Client: The target is an AraC-type arabinose-binding/dimerisation domain-containing protein, and the binder is an antibody Fv.

Target sequence: MPIPIIRLYTGDDGESHFEQTTIETEPHGDVVIMSGLQDCHEVQFAETASGGGYDWHNAPRRQYVITLTGTLEFTNRTGDTQLIRPGDILLAEDTTGGGHKWKLVDDQPWRRCYVHLESD

Starting design: VH: QVQLQQSGPRLVRPSQTLSLTCAISGDFNTKLRIYLSWIRQSPSRGLEWLGRTSLNSRSHDDYAVSVKSRITVNPDTSRNQFTLQLNSVTPEDTALYYCARADEPWVEMPYYFEYWGQGTLVTVSS VL: QSALTQPASVSGSPGQSITISCTGTSSASEYLRPGSWYQQHPDKAPKVLLYESNKRLSGVSSRFSGSKSGNTASLTISGLQAEDQADYHCSSFAGSNTNVFGGGTKLTVL

Structure prediction before any mutation:
Amino acid sequence: MPIPIIRLYTGDDGESHFEQTTIETEPHGDVVIMSGLQDCHEVQFAETASGGGYDWHNAPRRQYVITLTGTLEFTNRTGDTQLIRPGDILLAEDTTGGGHKWKLVDDQPWRRCYVHLESD
Amino acid sequence: QVQLQQSGPRLVRPSQTLSLTCAISGDFNTKLRIYLSWIRQSPSRGLEWLGRTSLNSRSHDDYAVSVKSRITVNPDTSRNQFTLQLNSVTPEDTALYYCARADEPWVEMPYYFEYWGQGTLVTVSS
Amino acid sequence: QSALTQPASVSGSPGQSITISCTGTSSASEYLRPGSWYQQHPDKAPKVLLYESNKRLSGVSSRFSGSKSGNTASLTISGLQAEDQADYHCSSFAGSNTNVFGGGTKLTVL
């Protein structure tokens, strides 16, 4: 049973794309699934007040973005959108190219945890 | 107040290694990432970012493609300094070299160079 | 070469407004990321005026303003003064948050 994530990456066309994918896991006993270990560098928490957003930019580095509160709409340059909700895991890898923008679409703050990963 | 003070030779012969040091004084109490860069300036190329390191994290080192095979930027946290080493220099490396500091203001915000050294004019000639 | 194009020079008279452009040149990165503007007087290091395209640092006059539309960022200086005579550099980001600078613009105050 894998753990679902949304991968945000730069395609061969130089644009950001959203991919519904997973972290692979293995069963451990009857009620637990676990991923393998993954190296990271830093963890950082942030909160943006309700009504916030951020115009076109790229991920500053390869990172997980784990949403704790708030619902966001992410948009790429080709007009695709992706909702990000509390409990969603975003793997942000679009460090080049056209990038993305986001805005809060509910009345909650966006509280999230960043896990800074190694580059591919 | 944050201040950057540069030191190093002003004349380097072709094929040698250019080495410069930047000493950082003032406030270090931020828990955010501090980027330390070398930037050079010449009439023909303007400002040219060469590369960066961080005093508090090596995971964010990067270098400009044009010099990547020849450059190293190293922090020296024990002395609050960082260095530039540019190997195999040619006369085209003649430039005014600056060190610069950018404090990452928050996770997604692009950084900018708020603090600059005084500049060191380095001439590469035989 | 620079991935950001600026005019080599601009000029204006005291009290006028001038605008300096900064345009990305690459097709795959034709969208300009939010960036910064620097002022550089002769024999001085650059001084940052604006970040995130249009936000002024504390202490920077409201005569300096910025905008970005698509692939072009602009710095506007209103109420031009003699001390505004300087070089102006734009910057943005490429790749894994690496910096690029424009070629610079010499502003002459007539």

How does the antibody sit?

Consultant: All structures and binding effects here are computed; none of these binders has been made or assayed. Numbering is sequential along each chain, and residues without VH or VL are the target's.

VH Arg33, VH Ser57 and VH His60 converge on target Glu42. In CDR-H3, VH Glu104 pairs with Arg61, while VH Glu108 hydrogen-bonds to Trp102 and Tyr114. The light chain meets loops around Asn58, Pro60 and Gly98. This is our first template.

Client: VH Trp106 grazes Arg112, and VL Tyr31 rests against Arg77 and Gly98. Does VH Trp106→His + VL Tyr31→Arg compromise binding relative to the template?

Consultant: No, it's a predicted improvement and becomes the template. VH His106 lies against Tyr54, and VL Arg31 forms a salt bridge with Glu15, despite nearby Arg77. VL Arg33 gains hydrogen bonds to the Gly97 and Gly98 backbone. Either mutation could be responsible.

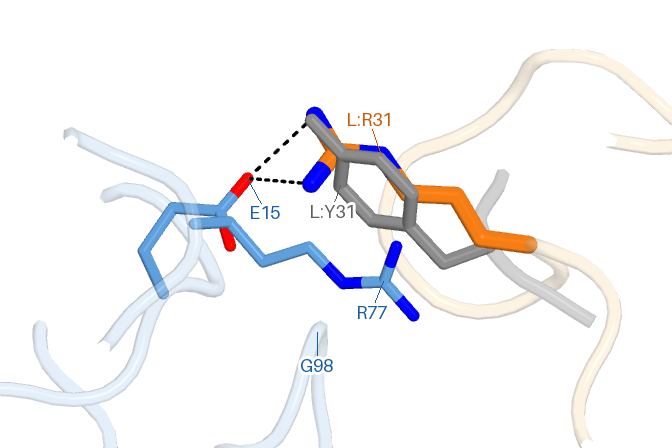
VL Tyr31→Arg, old side chain gray and new orange, with target Glu15, Arg77 and Gly98 in blue. Throughout, dashed lines are the polar contacts of just the one model drawn; the discussion ignores those that don't recur across predictions.

Client: VH Arg58 bonds to Glu42 through backbone, and VH Met109 touches Tyr54. VH Glu108 now sits among Tyr54, His57 and Trp102, pairing with Arg112 and bonding to Tyr114. Does the VH Arg58→Asp + VH Glu108→Phe + VH Met109→Trp mutant enhance binding?

Consultant: No, predicted binding falls sharply. No reliable pose emerges, so the new contacts are unknown, though phenylalanine cannot supply glutamate's salt bridge.

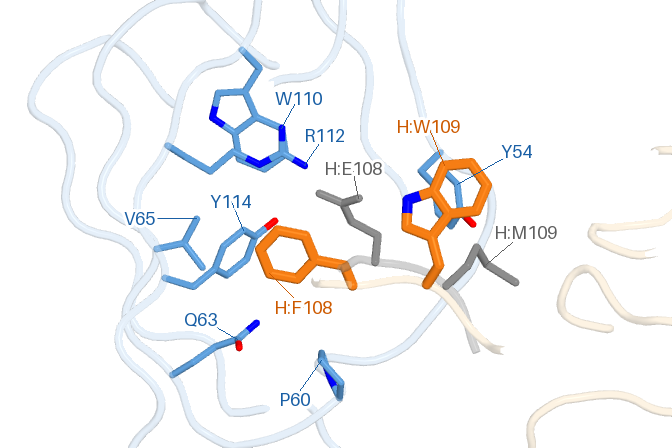
VH Glu108→Phe + VH Met109→Trp laid onto the template's pose, with target Tyr54, Arg112 and Tyr114.

Client: VH Val107 touches Gln44, Ala46 and Tyr114. VL Arg31 pairs with Glu15, and VL Arg33 bonds to Asn58, Gly97 and Gly98. Does VH Val107→Pro + VL Arg31→Tyr + VL Arg33→Met weaken or strengthen binding?

Consultant: It strengthens predicted binding, and all three carry forward. VH Pro107 keeps Tyr114, VL Tyr31 makes no lasting contact, and VL Met33 settles against Trp56, His57 and Gly98. Nonpolar packing and less positive charge near Arg77 may outweigh the lost bonds.

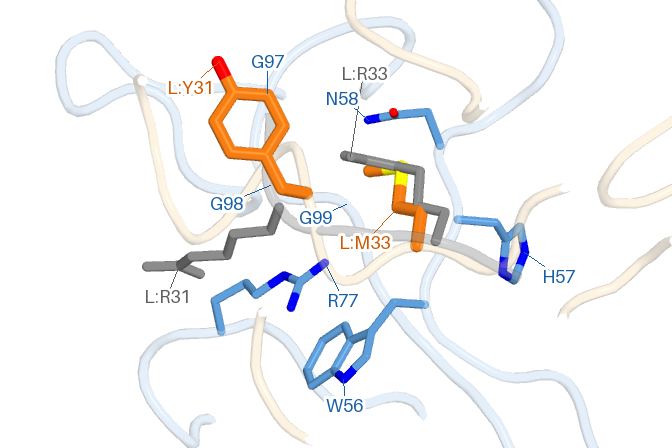
VL Arg33→Met + VL Arg31→Tyr, with target Trp56, His57, Arg77 and Gly98.

Client: VH Arg33 pairs with Glu42 and bonds to His116, VH Tyr35 bonds to Arg61, and VL Glu30 has no stable partner. Would VH Arg33→Lys + VH Tyr35→Arg + VL Glu30→Asp hurt the binder's grip?

Consultant: Yes, binding is expected to weaken greatly. VH Lys33 keeps the salt bridge but loses His116, and VH Arg35 trades a hydrogen bond for positive charge beside Arg61. Repulsion plausibly compounds the lost bonds.

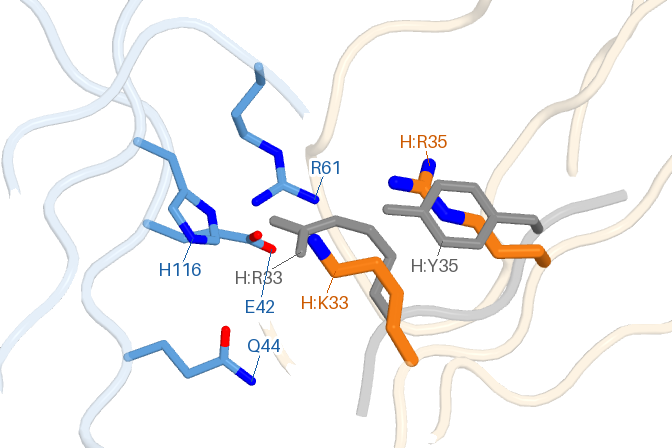
VH Arg33→Lys + VH Tyr35→Arg, with target Glu42, Arg61 and His116.

Client: VH Ser57 hydrogen-bonds to Glu42, and VH Pro107 leans on Tyr114. Does VH Ser57→Thr + VH Pro107→Thr compromise binding?

Consultant: Yes, it compromises modelled binding. VH Thr107 adds Gln44 contact and a bond to Tyr114, but VH Thr57 only brushes Glu42, and VH Arg58 loses its backbone bond there. Loosening around Glu42 probably outweighs the gain.

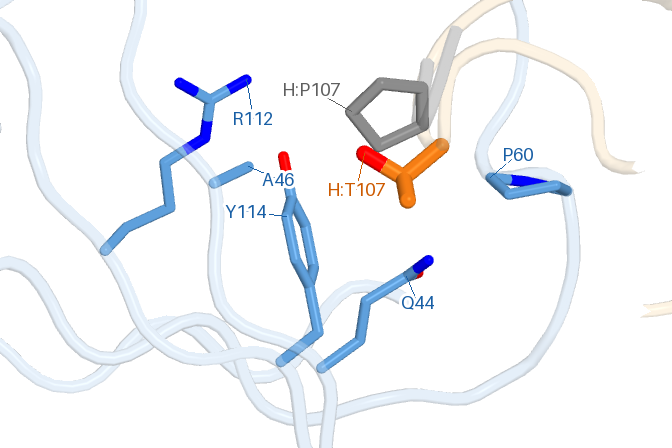
VH Pro107→Thr, with target Gln44 and Tyr114.

Client: VH Pro107 and VH Glu108 both contact Tyr114, the glutamate also pairing with Arg112. Does the VH Pro107→Phe + VH Glu108→Met mutant enhance binding?

Consultant: No, it greatly reduces computed binding. VH Phe107 reaches Trp102, but VH Met108 merely skims Pro60 and Tyr114. Aromatic as this site is, it seems to need a polar partner.

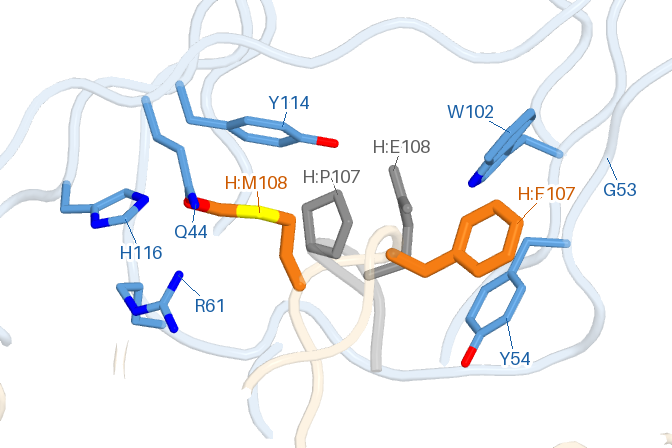
VH Pro107→Phe + VH Glu108→Met, with target Tyr54, Trp102 and Tyr114.

Client: VH Arg58 has backbone bonds with His41 and Glu42, VH Glu108 holds Arg112 and Tyr114, and VL Met33 touches Trp56, His57 and Gly98. Does VH Arg58→Thr + VH Glu108→Val + VL Met33→Tyr weaken or strengthen binding?

Consultant: It weakens predicted binding severely. VH Thr58 keeps only Glu42, VH Val108 keeps only Tyr54, and VL Tyr33 bonds to Asp55 instead. Losing the glutamate's network is a likely cause, though all three may contribute.

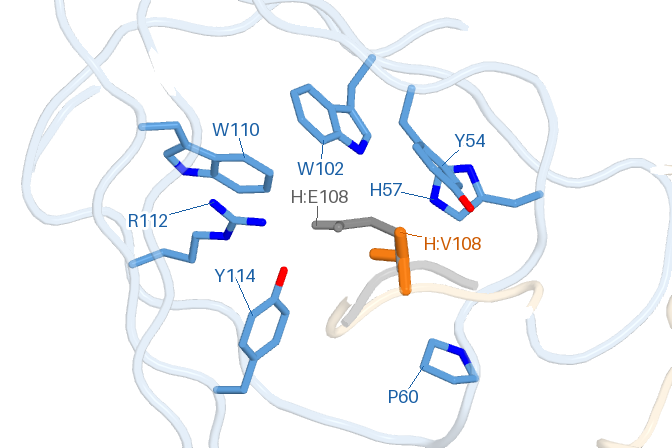
VH Glu108→Val, with target Tyr54, Arg112 and Tyr114.

Client: VH Arg33 holds Glu42 and His116, and VL Glu52 lies against Tyr54. Would VH Arg33→Glu + VL Glu52→Phe hurt the grip?

Consultant: Yes, predicted binding is far weaker, with no dependable pose to inspect. An acid facing Glu42 could turn attraction into repulsion, but the VL mutation may matter too.

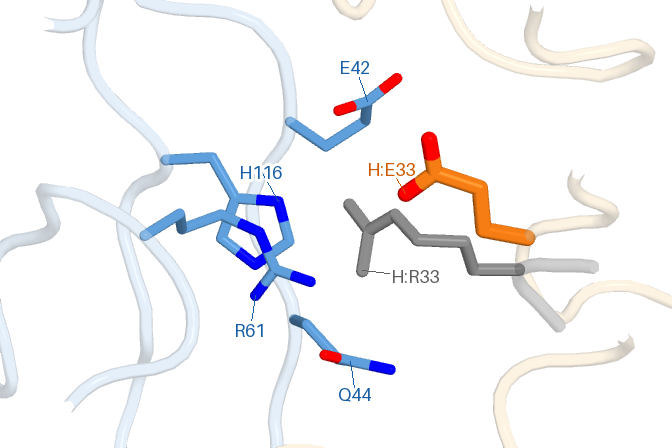
VH Arg33→Glu, with target Glu42, Arg61 and His116.

Client: Neither VH Met109 nor VL Tyr31 consistently touches the target. Does VH Met109→Gly + VL Tyr31→Arg compromise binding?

Consultant: No, it's a large predicted improvement and becomes the template. VL Arg31 regains the Glu15 salt bridge, VH Gly109 grazes Pro60, and VH Glu108 adds hydrogen bonds to His57 and Trp102. Glycine may let the loop seat that glutamate better, though its share can't be separated from the arginine's.

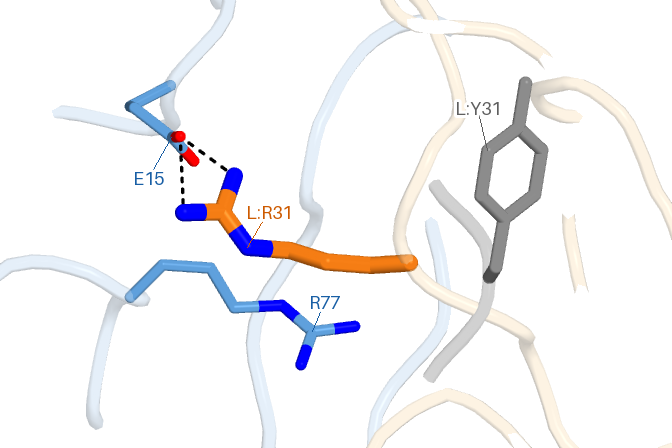
VL Tyr31→Arg, with target Glu15 and Arg77.

Client: VH Leu32 brushes Gln44, and VH His106 meets Tyr54. VL Ser96 bonds to the backbone of Ala59, Pro60 and Thr95. Does the VH Leu32→Ser + VH His106→Ser + VL Ser96→Ala mutant enhance binding?

Consultant: No, predicted binding is essentially unaltered, so the template stays. Both new serines make little contact, and VL Ala96 keeps its packing and the Thr95 bond but loses the other bonds. A salt bridge from VH Glu104 to Arg61 may compensate.

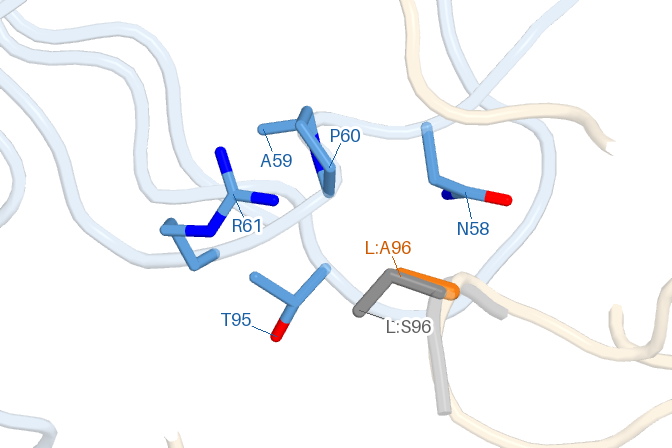
VL Ser96→Ala, with target Ala59, Pro60 and Thr95.

Client: VH His60 now just reaches Ser119, and VL Gly95 skims Asn58, Thr95 and Thr96. Does VH His60→Arg + VL Gly95→Asn weaken or strengthen binding?

Consultant: Neither; modelled binding is about steady, and neither mutation is kept. VH Arg60 bonds to Ser119 and VL Asn95 rests on Thr96, but VH Glu108 loses its bonds to His57 and Trp102, perhaps cancelling the gains.

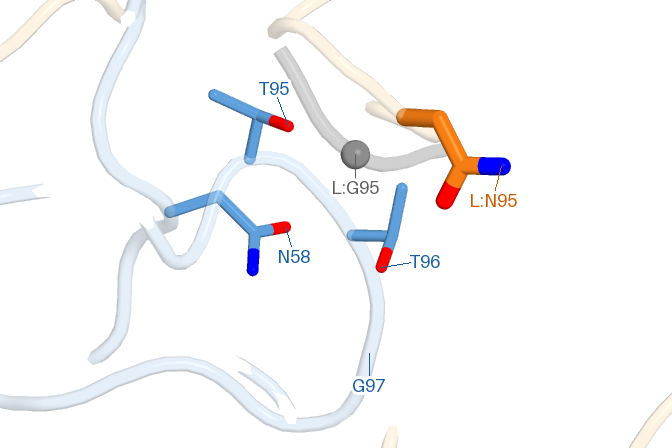
VL Gly95→Asn, with target Asn58, Thr95 and Thr96.

Client: VH His60 still grazes Ser119, while VL Asn99 has no regular partner. Would VH His60→Arg + VL Asn99→Trp hurt the grip?

Consultant: Yes, it is predicted to weaken binding. Neither new residue holds the target, and VL Ser96 loses Ala59 and Pro60. Since VH Arg60 is tolerated in the previous mutant, I suspect the bulky tryptophan disturbs CDR-L3.

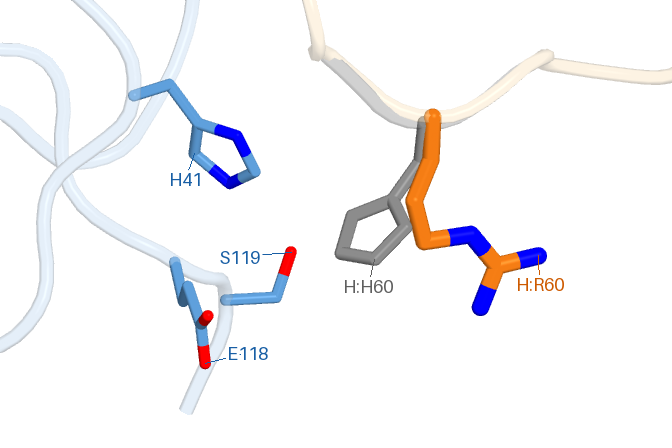
VH His60→Arg, with target His41, Glu118 and Ser119.

Client: VH Pro107 fits against Ala46 and Tyr114, and VL Met33 against Trp56, His57 and Gly98. Does VH Pro107→Arg + VL Met33→Phe compromise binding?

Consultant: Yes, heavily, in the prediction. VL Phe33 adds Asn58 and Gly99 contacts, but VH Arg107 shifts to Tyr54, which VH His106 and VH Glu108 both lose. The long arginine may unseat CDR-H3.

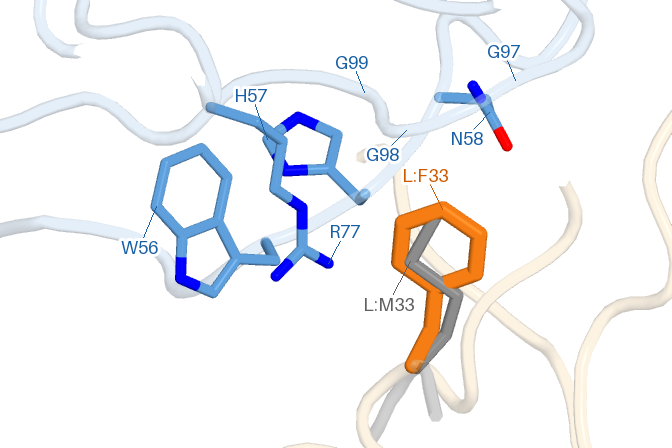
VL Met33→Phe, with target Trp56, His57, Asn58, Gly98 and Gly99.

Client: VH Arg58 holds His41 and Glu42, which VH Ser59 only brushes, and VL Gly95 lightly touches Thr95 and Thr96. Does the VH Arg58→Lys + VH Ser59→Lys + VL Gly95→Leu mutant enhance binding?

Consultant: No, predicted binding drops steeply. VH Lys59 gains a salt bridge with Glu118, but VH Lys58 loses His41, VL Leu95 finds no partner, and VL Ser96 loses its bonds to Pro60 and Thr95. Disrupted backbone bonding probably costs more than the new bridge provides.

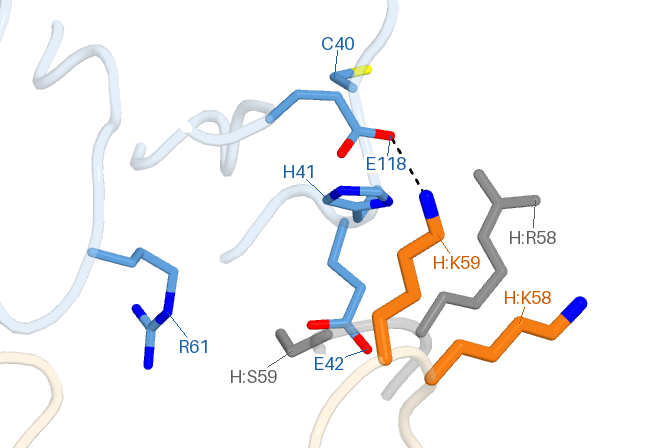
VH Arg58→Lys + VH Ser59→Lys, with target His41, Glu42 and Glu118.

Client: Which design comes out best overall?

Consultant: The one carrying VH Trp106→His + VH Val107→Pro + VH Met109→Gly + VL Tyr31→Arg + VL Arg33→Met. It is predicted to bind far better than the start, and its interface is modelled with confidence.

Final design: VH: QVQLQQSGPRLVRPSQTLSLTCAISGDFNTKLRIYLSWIRQSPSRGLEWLGRTSLNSRSHDDYAVSVKSRITVNPDTSRNQFTLQLNSVTPEDTALYYCARADEPHPEGPYYFEYWGQGTLVTVSS VL: QSALTQPASVSGSPGQSITISCTGTSSASERLMPGSWYQQHPDKAPKVLLYESNKRLSGVSSRFSGSKSGNTASLTISGLQAEDQADYHCSSFAGSNTNVFGGGTKLTVL

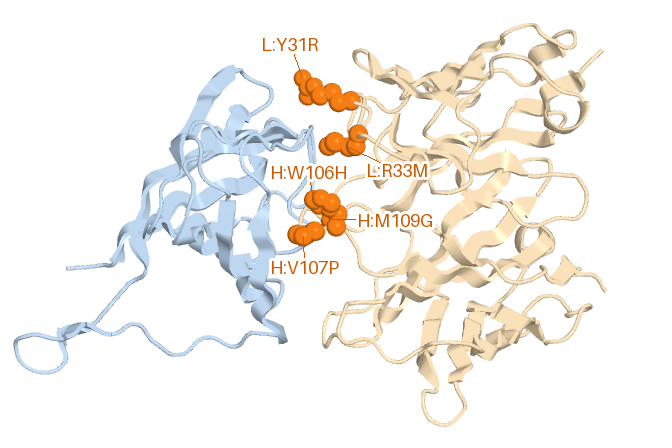
The final complex, target pale blue and binder pale orange, with side chains that differ from the start as orange spheres.

Client: So what does this target want from a binder?

Consultant: The predictions favor two polar anchors. One is glutamate at VH 108, pairing with Arg112 and hydrogen-bonding to His57, Trp102 and Tyr114. The other surrounds Glu42, using arginine at VH 33, serine at VH 57 and backbone bonding at VH 58.

Around these, they favor compact proline at VH 107, glycine at VH 109 and flexible, nonpolar methionine at VL 33. Arginine at VL 31 reaches Glu15, although one improved mutant does without it. VH 106 and VL 96 appear to tolerate smaller side chains.

They disfavor hydrophobic replacements at VH 108, an acid facing Glu42, extra positive charge beside Arg61, and bulk at VH 107, VL 95 or VL 99. Because every mutant combines mutations, each single-position preference remains an inference.